Interviewer: The target is the bacterial large ribosomal subunit protein bL21: MYAIIEAGGKQHRVTEGERLRIDLRKDLKKGDKVDFDRVLMVGGDNFKVGAPLVEGAVVNAVVTDMGKDGEGVRGEKIRVYKKIRRHGYEKNRGHRQRYTEVRIEKISG

The starting nanobody, numbered sequentially along its chain, is: QVQLVESGGGLVQPGRSLRLSCAASGYTVSDYLNAWYRQAPGKQRELVASIFDEETIKYADSVKGRFTISRDNGKNTVYLQMNSLKPEDTAVYYCNVPDMDYWGQGTQVTVSS

Co-folded model of the target and the binder:
């Protein structure tokens, strides 16, 4: 069973037991329960697609990692596509997006 | 701002094919769940197909094996290939982005002898 959810302005395909990284939510700490109630689709044997949301559907999760001092888990280096990559102007460091990591506990709906 | 423009509808004979296109702007189709719905006269709008990625595709039972949803991310366009068309496929077809509750104007498909 899987779901398509919207969280933090982004859509995610999730399954039970999966770890998911969403945009950093500084209001959370490790162990906090998080419910994703913007469920756009529930897939599997009895699929449903919302218009726009699947009524009664929720994805329950728990925060597993907030990074050092709650500042978020660092993601992959993001390459910046600008003219500043010309000879003599290369950046020394890339930007890293920060995340809240959760574990998907249950998909209801 | 989001815009969805459907095209490719028309009048065709049973057993023929049509390809519908949904040209999207204002968002990136590869980041969103996209869907095709249809509405026949006197009936409620029904889901035809949805796509989130190539591993996450669903079809209504009535069109399985005949219709194929796909996308071209380079053109920011979602397609519906409709093969083996039947008179009961006659409807206005809408593309839709469920998260945004946004609908195109629709394109008419008429399957008639």
């Amino acid at each position: 069973m899987y779901a398509i959810i919207e969280a933090g302005g982004k859509q995610h395909r999730v399954t039970e037991g999966e770890r998911l990284r969403i945009d950093l939510r500084k209001d959370l700490k490790k162990g906090d329960k998080v419910d994703f109630d913007r469920v756009l689709m529930v897939g599997g044997d009895n699929f449903k697609v919302g218009a726009p949301l699947v009524e009664g559907a929720v994805v329950n999760a728990v925060v597993t990692d907030m990074g050092k001092d709650g500042e978020g888990v660092r993601g992959e280096k993001i390459r910046v596509y600008k003219k500043i990559r010309r000879h003599g102007y290369e950046k020394n460091r890339g930007h890293r997006q920060r995340y809240t990591e959760v574990r998907i506990e249950k998909i209801s709906g | 701002q989001v815009q969805l423009v459907e095209s490719g509808g028309g009048l065709v004979q049973p057993g023929r094919s049509l390809r519908l296109s949904c040209a999207a702007s204002g968002y990136t189709v590869s980041d969103y769940l996209n869907a095709w719905y249809r509405q026949a006269p006197g009936k409620q709008r029904e889901l035809v197909a949805s796509i989130f990625d190539e591993e996450t595709i669903k079809y209504a039972d009535s069109v399985k094996g005949r219709f194929t949803i796909s996308r071209d991310n380079g053109k920011n366009t979602v397609y519906l290939q409709m093969n083996s068309l039947k008179p009961e496929d006659t409807a206005v077809y809408y593309c839709n982005v469920p998260d945004m509750d946004y609908w195109g104007q629709g394109t008419q498909v008429t399957v008639s002898s």

Designer: Every structure and outcome here comes from computation, and none from a laboratory measurement.

Interviewer: Rate the binder mutations Asp31→Ala/Phe52→Leu/Thr56→Ser as positive, negative or null for affinity.

Designer: Negative, the prediction says. These changes in the CDR1 and CDR2 loops leave the binder without a reliable placement on the target, which the start also lacks, so contacts explain nothing. The start remains the running best.

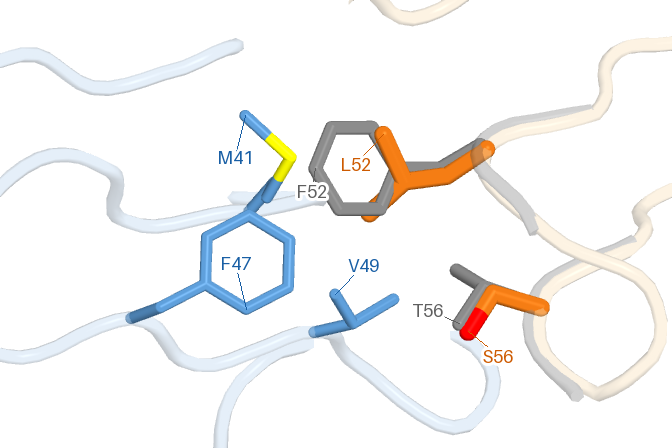
Phe52→Leu/Thr56→Ser near target Met41, Phe47 and Val49, with the old binder laid onto the new pose, old side chains gray, new ones orange and target residues blue. Here and below, any dashes link polar atoms that lie close in one sampled model; the discussion ignores those that don't recur across predictions.

Interviewer: After Tyr32→His/Asp99→Ala/Asp101→Asn, does the binder bind more or less avidly?

Designer: Far more avidly, as modelled, and this becomes the running best. A definite pose emerges. In CDR1, His32 rests against target Gln11. In CDR3, Ala99 lies against target Leu40 and hydrogen-bonds through its backbone to target Arg38, while Asn101 meets target Pro52. Removing negative charges may suit that largely nonpolar patch, but the mutations share the credit.

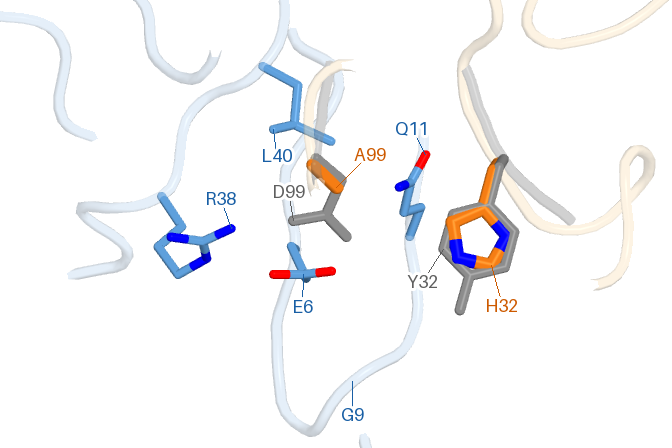
Asp99→Ala/Tyr32→His with target Gln11, Arg38 and Leu40.

Interviewer: How does Leu33→Ile affect the favourability of binding?

Designer: Its predicted favourability drops sharply. Leu33, in CDR1, nestles against target Leu40 and Met41, and its backbone hydrogen-bonds to target Gln11. With isoleucine, no dependable pose remains. Both are hydrophobic and equal in size, so shape probably matters: isoleucine branches closer to the backbone. Leucine stays.

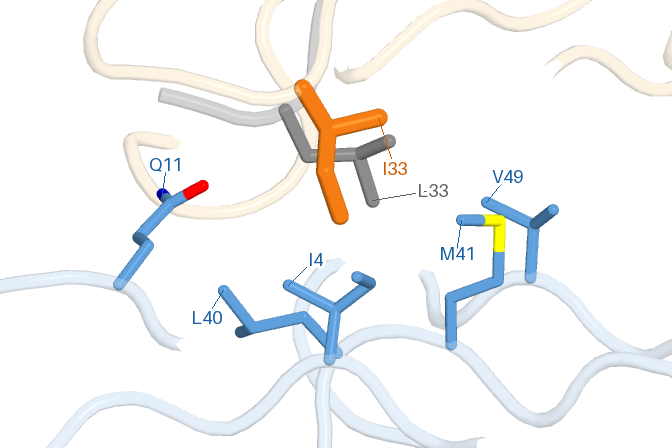
Leu33→Ile with target Gln11, Leu40 and Met41.

Interviewer: If I dropped Glu55→Ser from the panel, would I miss a better binder?

Designer: No, it is expected to bind about the same. Neither side chain at this CDR2 position makes lasting contact with the target, so the running best keeps glutamate.

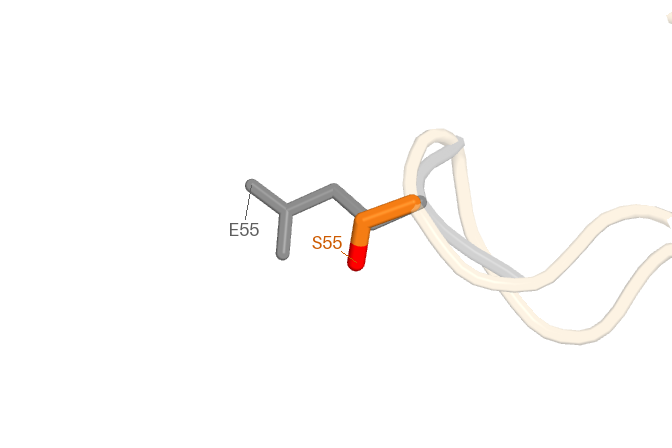
Glu55→Ser, with no target residue near enough to draw.

Interviewer: What does His32→Tyr do to the bound state?

Designer: It destabilises the modelled complex, so histidine stays. Both rings lie against target Gln11, so the contacts don't explain the difference; perhaps the smaller ring fits better. This reversal does suggest that His32 contributed to the earlier gain.

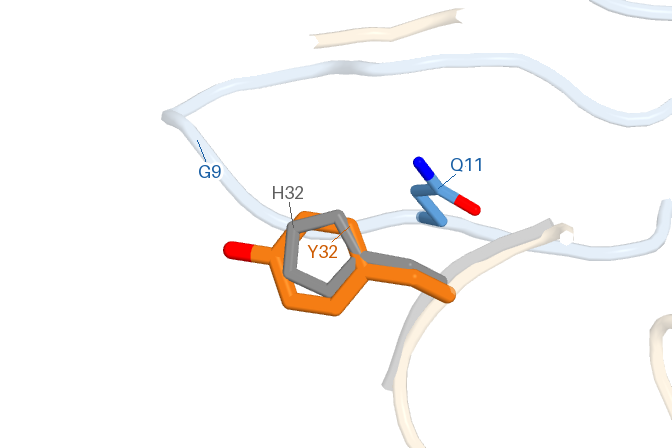
His32→Tyr with target Gly9 and Gln11.

Interviewer: Is Ile57→Thr positive, negative or null for affinity?

Designer: Null, by the prediction. This CDR2 residue has no persistent hold on the target, whether greasy or polar. The running best is unchanged.

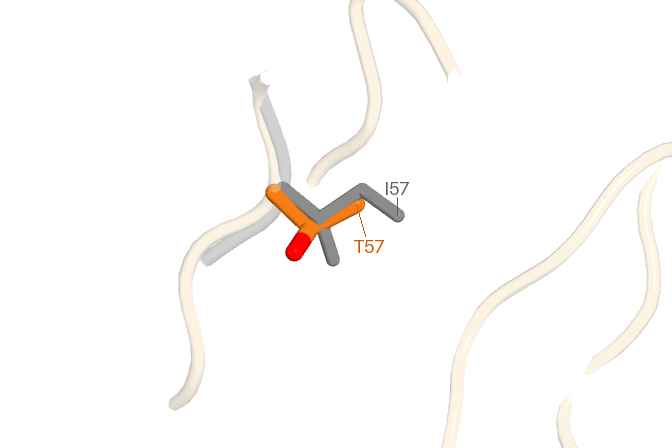
Ile57→Thr, with no target residue close enough to show.

Interviewer: Does Thr56→Ile make binding more or less avid?

Designer: Less avid, in the model. Thr56, in CDR2, sits against target Tyr2 and Arg13 and hydrogen-bonds to the arginine. Isoleucine keeps the packing and reaches target Met41, but has no hydroxyl for that bond. Binder Phe52 also loses touch with target His12 and Arg13. The extra hydrophobic surface apparently cannot repay those losses, so threonine stays.

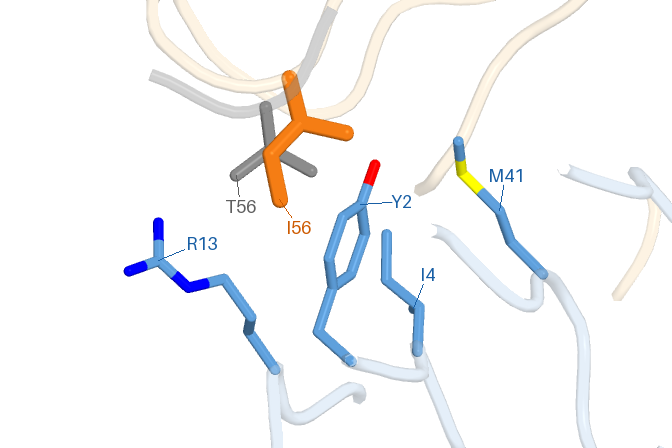
Thr56→Ile with target Tyr2, Arg13 and Met41.

Interviewer: How is the thermodynamics of binding affected by Asp31→Ala alone?

Designer: Computed binding is essentially unaffected. Either residue only grazes target Gln11, so the charge seems to matter little at this edge of CDR1. Aspartate remains.

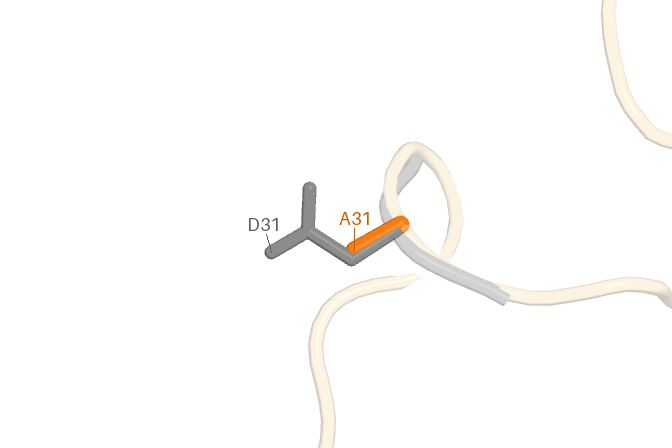
Asp31→Ala, with no target residue within drawing range.

Interviewer: Would leaving out Phe52→Leu/Thr56→Glu/Pro98→Met mean missing a better binder?

Designer: No, leave it out; predicted binding declines steeply, and the pose becomes uncertain. Phe52, in CDR2, had spread across target Ile4, Gln11, His12 and Arg13, and Thr56 had bonded to that arginine. Pro98, in CDR3, had only brushed target Leu40, Val49, Gly50 and Pro52. Disturbing the CDR2 contacts is a plausible cause, but no single mutation can be blamed.

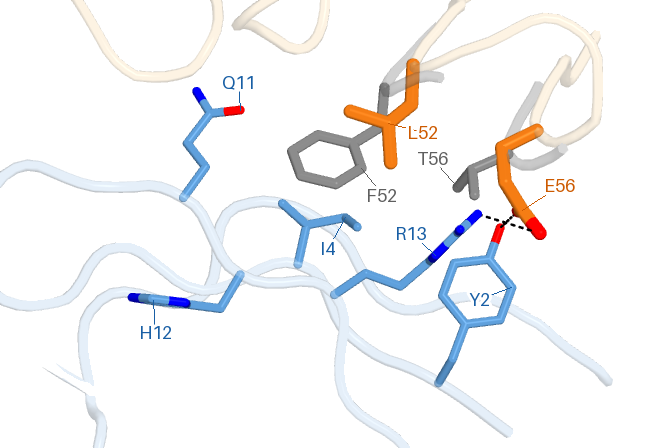
Phe52→Leu/Thr56→Glu with target Tyr2, Ile4, Gln11, His12 and Arg13.

Interviewer: How would you characterise the impact of Pro98→Ile on the bound state?

Designer: It is greatly stabilised in the prediction, giving a new running best. Where proline skimmed the surface, isoleucine settles against target Val49 and Pro52. A branched hydrocarbon seems to fill this nonpolar loop site well, and removing proline may also free the backbone. The gain comes although binder Lys58 leaves target Met41 and binder Ala99 loses its backbone bond to target Arg38.

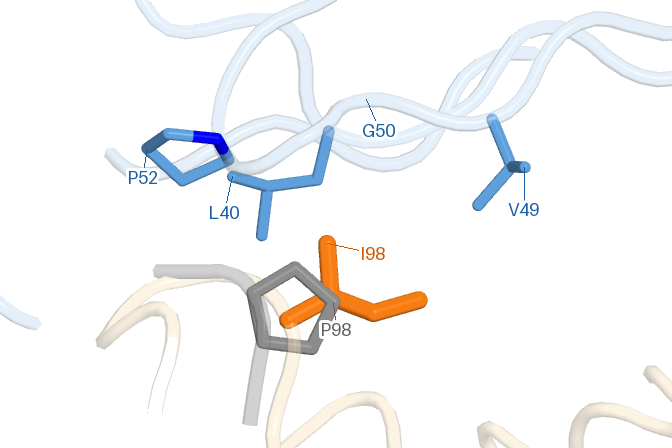
Pro98→Ile with target Leu40, Val49, Gly50 and Pro52.

Interviewer: How do you rate Phe52→Gly for affinity?

Designer: Strongly negative, as computed. Glycine removes the ring that covers target Ile4, Gln11, His12 and Arg13, and the binder no longer finds a convincing pose. That broad contact with the target's strands looks like an anchor, though glycine may also loosen CDR2. Phenylalanine stays.

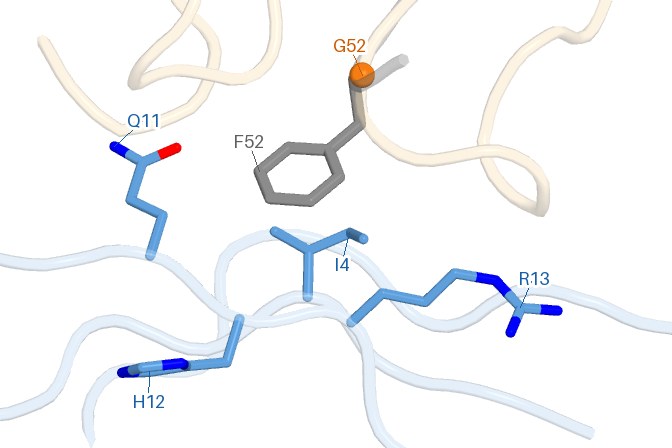
Phe52→Gly, laid onto the earlier design's pose, with target Ile4, Gln11, His12 and Arg13.

Interviewer: After Leu33→Tyr, is binding more or less avid?

Designer: Much less avid, the model suggests. Tyrosine keeps the backbone bond to target Gln11 and the packing against Ile4 and Met41, but trades Leu40 for Val49. Binder Glu55 gains a salt bridge to target Arg13, and binder Ile98 a backbone bond to target Gln11. However, the binder's Leu47, Thr56 and Ile98 lose their packing with the target's Phe47, Arg13 and Pro52, respectively. The bulky ring probably shifts the whole fit. Leucine is retained.

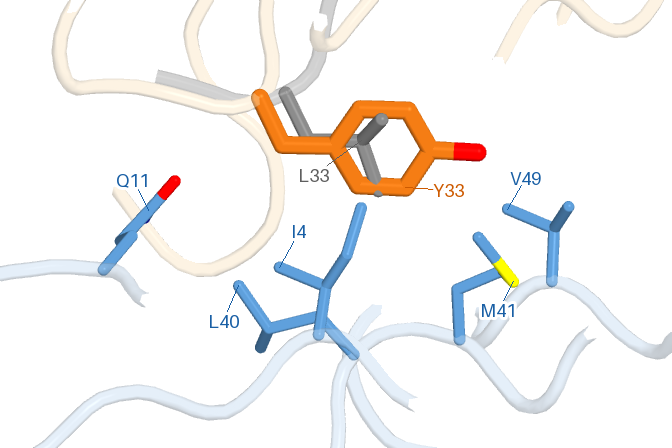
Leu33→Tyr with target Ile4, Gln11, Leu40, Met41 and Val49.

Interviewer: What does Lys58→Glu do to the favourability of binding?

Designer: It goes up in the prediction, and this is now the running best. Lysine at this CDR2 position just leaned on target Phe47. Glutamate keeps that contact, adds target Met41, and hydrogen-bonds to target Tyr2 and the backbone of target Gly44. Its shorter side chain seems well placed to accept hydrogen bonds there.

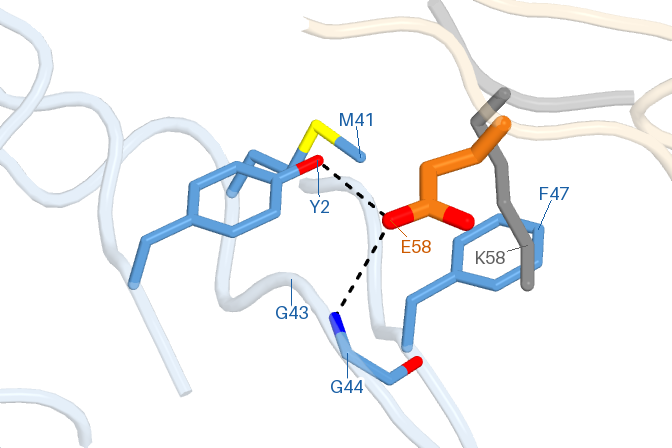
Lys58→Glu with target Tyr2, Met41, Gly44 and Phe47.

Interviewer: Suppose I drop Ala99→His. Do I lose a better binder?

Designer: No, drop it; modelled binding weakens. Histidine still meets target Leu40 and adds a hydrogen bond to target Gln11, while binder Asn101 parts from target Pro52. The larger, polar ring may fit this spot less comfortably than alanine, so a new hydrogen bond need not mean a gain.

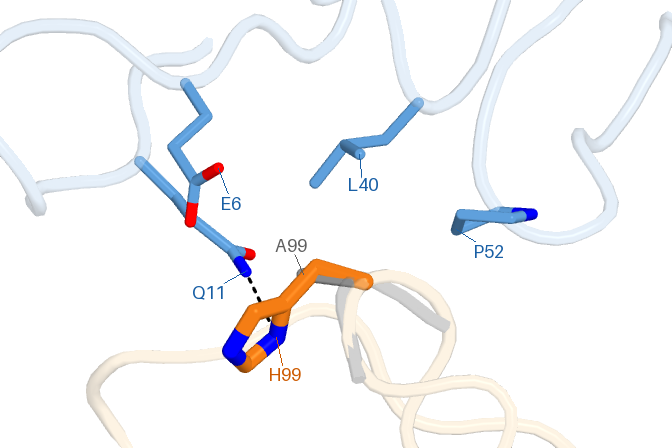
Ala99→His with target Gln11, Leu40 and Pro52.

Interviewer: What is the impact of Tyr59→Phe on the bound state?

Designer: It is about as stable as before, by computation, and tyrosine stays. Either ring at this CDR2 position hardly reaches target Phe47. Binder Asn101 again leaves target Pro52, this time without evident cost, so that contact looks minor.

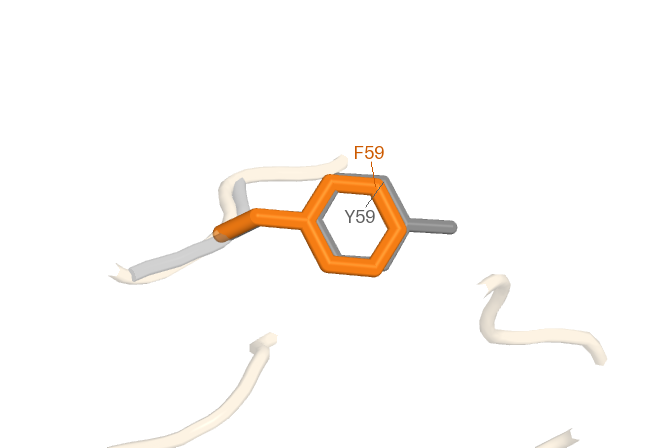
Tyr59→Phe, with no target residue near enough to draw.

Interviewer: On the present running best, is Glu55→Ser positive, negative or null?

Designer: Predicted null again. The position still has no stable partner on the target, and the mutation is not carried forward.

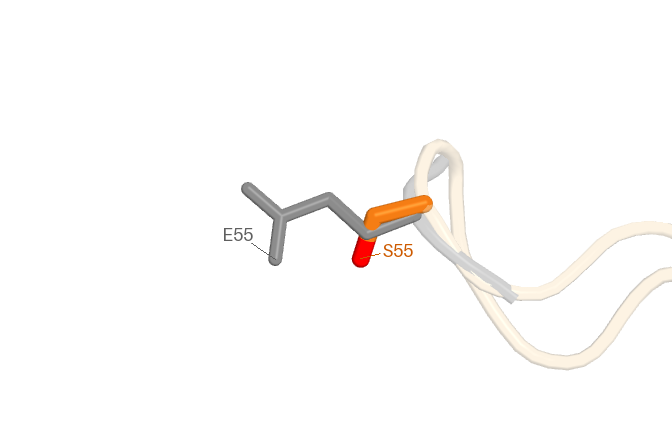
Glu55→Ser, with no target residue close enough to show.

Interviewer: Does Asp31→Asn/Thr56→Ser/Glu58→Arg leave the binder more or less avid?

Designer: Far less avid, as predicted, so the running best stands. Asn31 still only grazes target Gln11. Ser56 keeps target Tyr2 but loses Arg13, despite having a hydroxyl. Arg58 retains target Phe47 and the bond to Gly44, but gives up Met41 and the bond to Tyr2. Elsewhere, binder Glu55 forms a salt bridge with target Arg13, and binder Asn101 leaves target Pro52. The losses at 56 and 58 are likely causes, though they can't be separated.

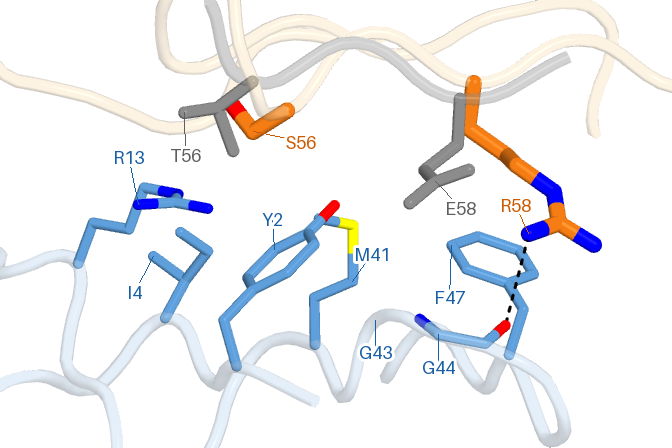
Glu58→Arg/Thr56→Ser with target Tyr2, Arg13, Met41, Gly44 and Phe47.

Interviewer: How does Thr28→Asp affect the thermodynamics of binding?

Designer: Hardly at all, in the model. This CDR1 position makes no regular contact with the target either way, and the loss of binder Asn101's contact with target Pro52 again seems harmless. Threonine remains.

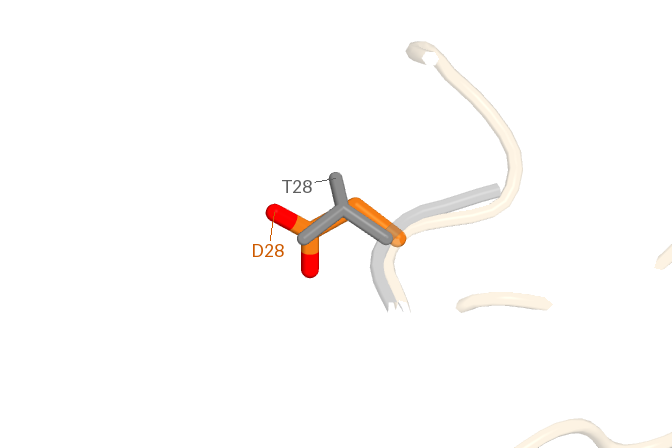
Thr28→Asp, with no target residue within drawing range.

Interviewer: Would I miss a better binder by dropping Phe52→Trp/Thr56→Val/Tyr59→Asn?

Designer: No, expected binding falls a long way, and the running best holds. Trp52 covers the same target residues as phenylalanine, and Asn59 still scarcely meets target Phe47. Val56 keeps target Tyr2 but loses Arg13 entirely. Binder Glu58 loses its bond to target Gly44, and binder Asn101 leaves target Pro52. Binder Ile98 gains packing with target Leu40 and a backbone bond to target Gln11, evidently too little to compensate. The missing hydroxyl at 56 fits the isoleucine result, but the blame can't be divided.

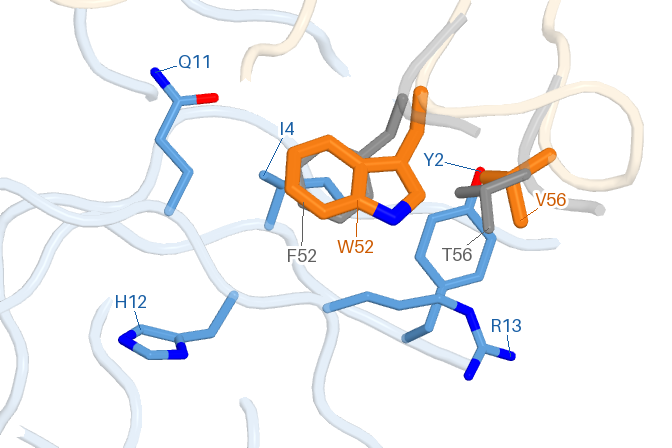
Phe52→Trp/Thr56→Val with target Tyr2, Ile4, Gln11, His12 and Arg13.

Interviewer: Which design comes out best overall?

Designer: The one carrying Tyr32→His/Lys58→Glu/Pro98→Ile/Asp99→Ala/Asp101→Asn. It has a confidently modelled interface and is predicted to bind far better than the start. Its sequence is: QVQLVESGGGLVQPGRSLRLSCAASGYTVSDHLNAWYRQAPGKQRELVASIFDEETIEYADSVKGRFTISRDNGKNTVYLQMNSLKPEDTAVYYCNVIAMNYWGQGTQVTVSS

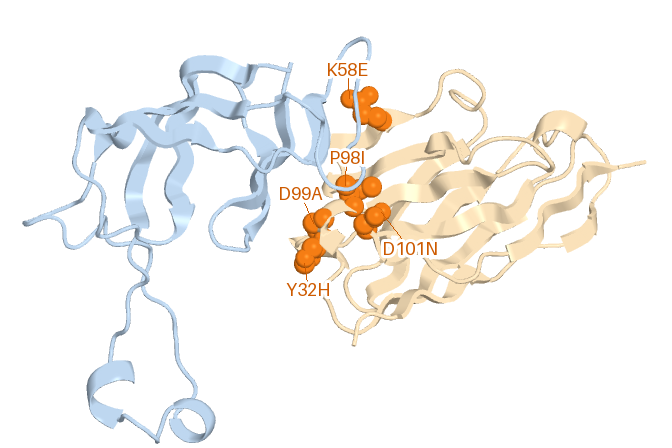
The whole final complex, with the target pale blue, the binder pale orange and side chains that differ from the start as orange spheres.

Interviewer: So what does this target want from a binder?

Designer: The predictions favor closely fitted hydrophobic side chains flanked by well-placed polar ones. On the target's strands, they favor the binder's Leu33 against Leu40 and Met41, with its backbone bonded to Gln11, and the binder's Phe52 across Ile4, Gln11, His12 and Arg13. On the target's loops, they favor the binder's Ile98 against Val49 and Pro52, while its framework Leu47 meets Phe47 and Val49.

Around that core, they favor histidine at binder position 32 beside target Gln11, threonine at 56 bonding to target Arg13, glutamate at 58 bonding to target Tyr2 and Gly44, and a small alanine at 99 against target Leu40.

They argue against isoleucine or tyrosine at 33, stripping the ring from 52, a purely hydrophobic residue at 56, and extra bulk at 32 or 99. The single mutations tried at binder positions 28, 31, 55, 57 and 59 make little predicted difference.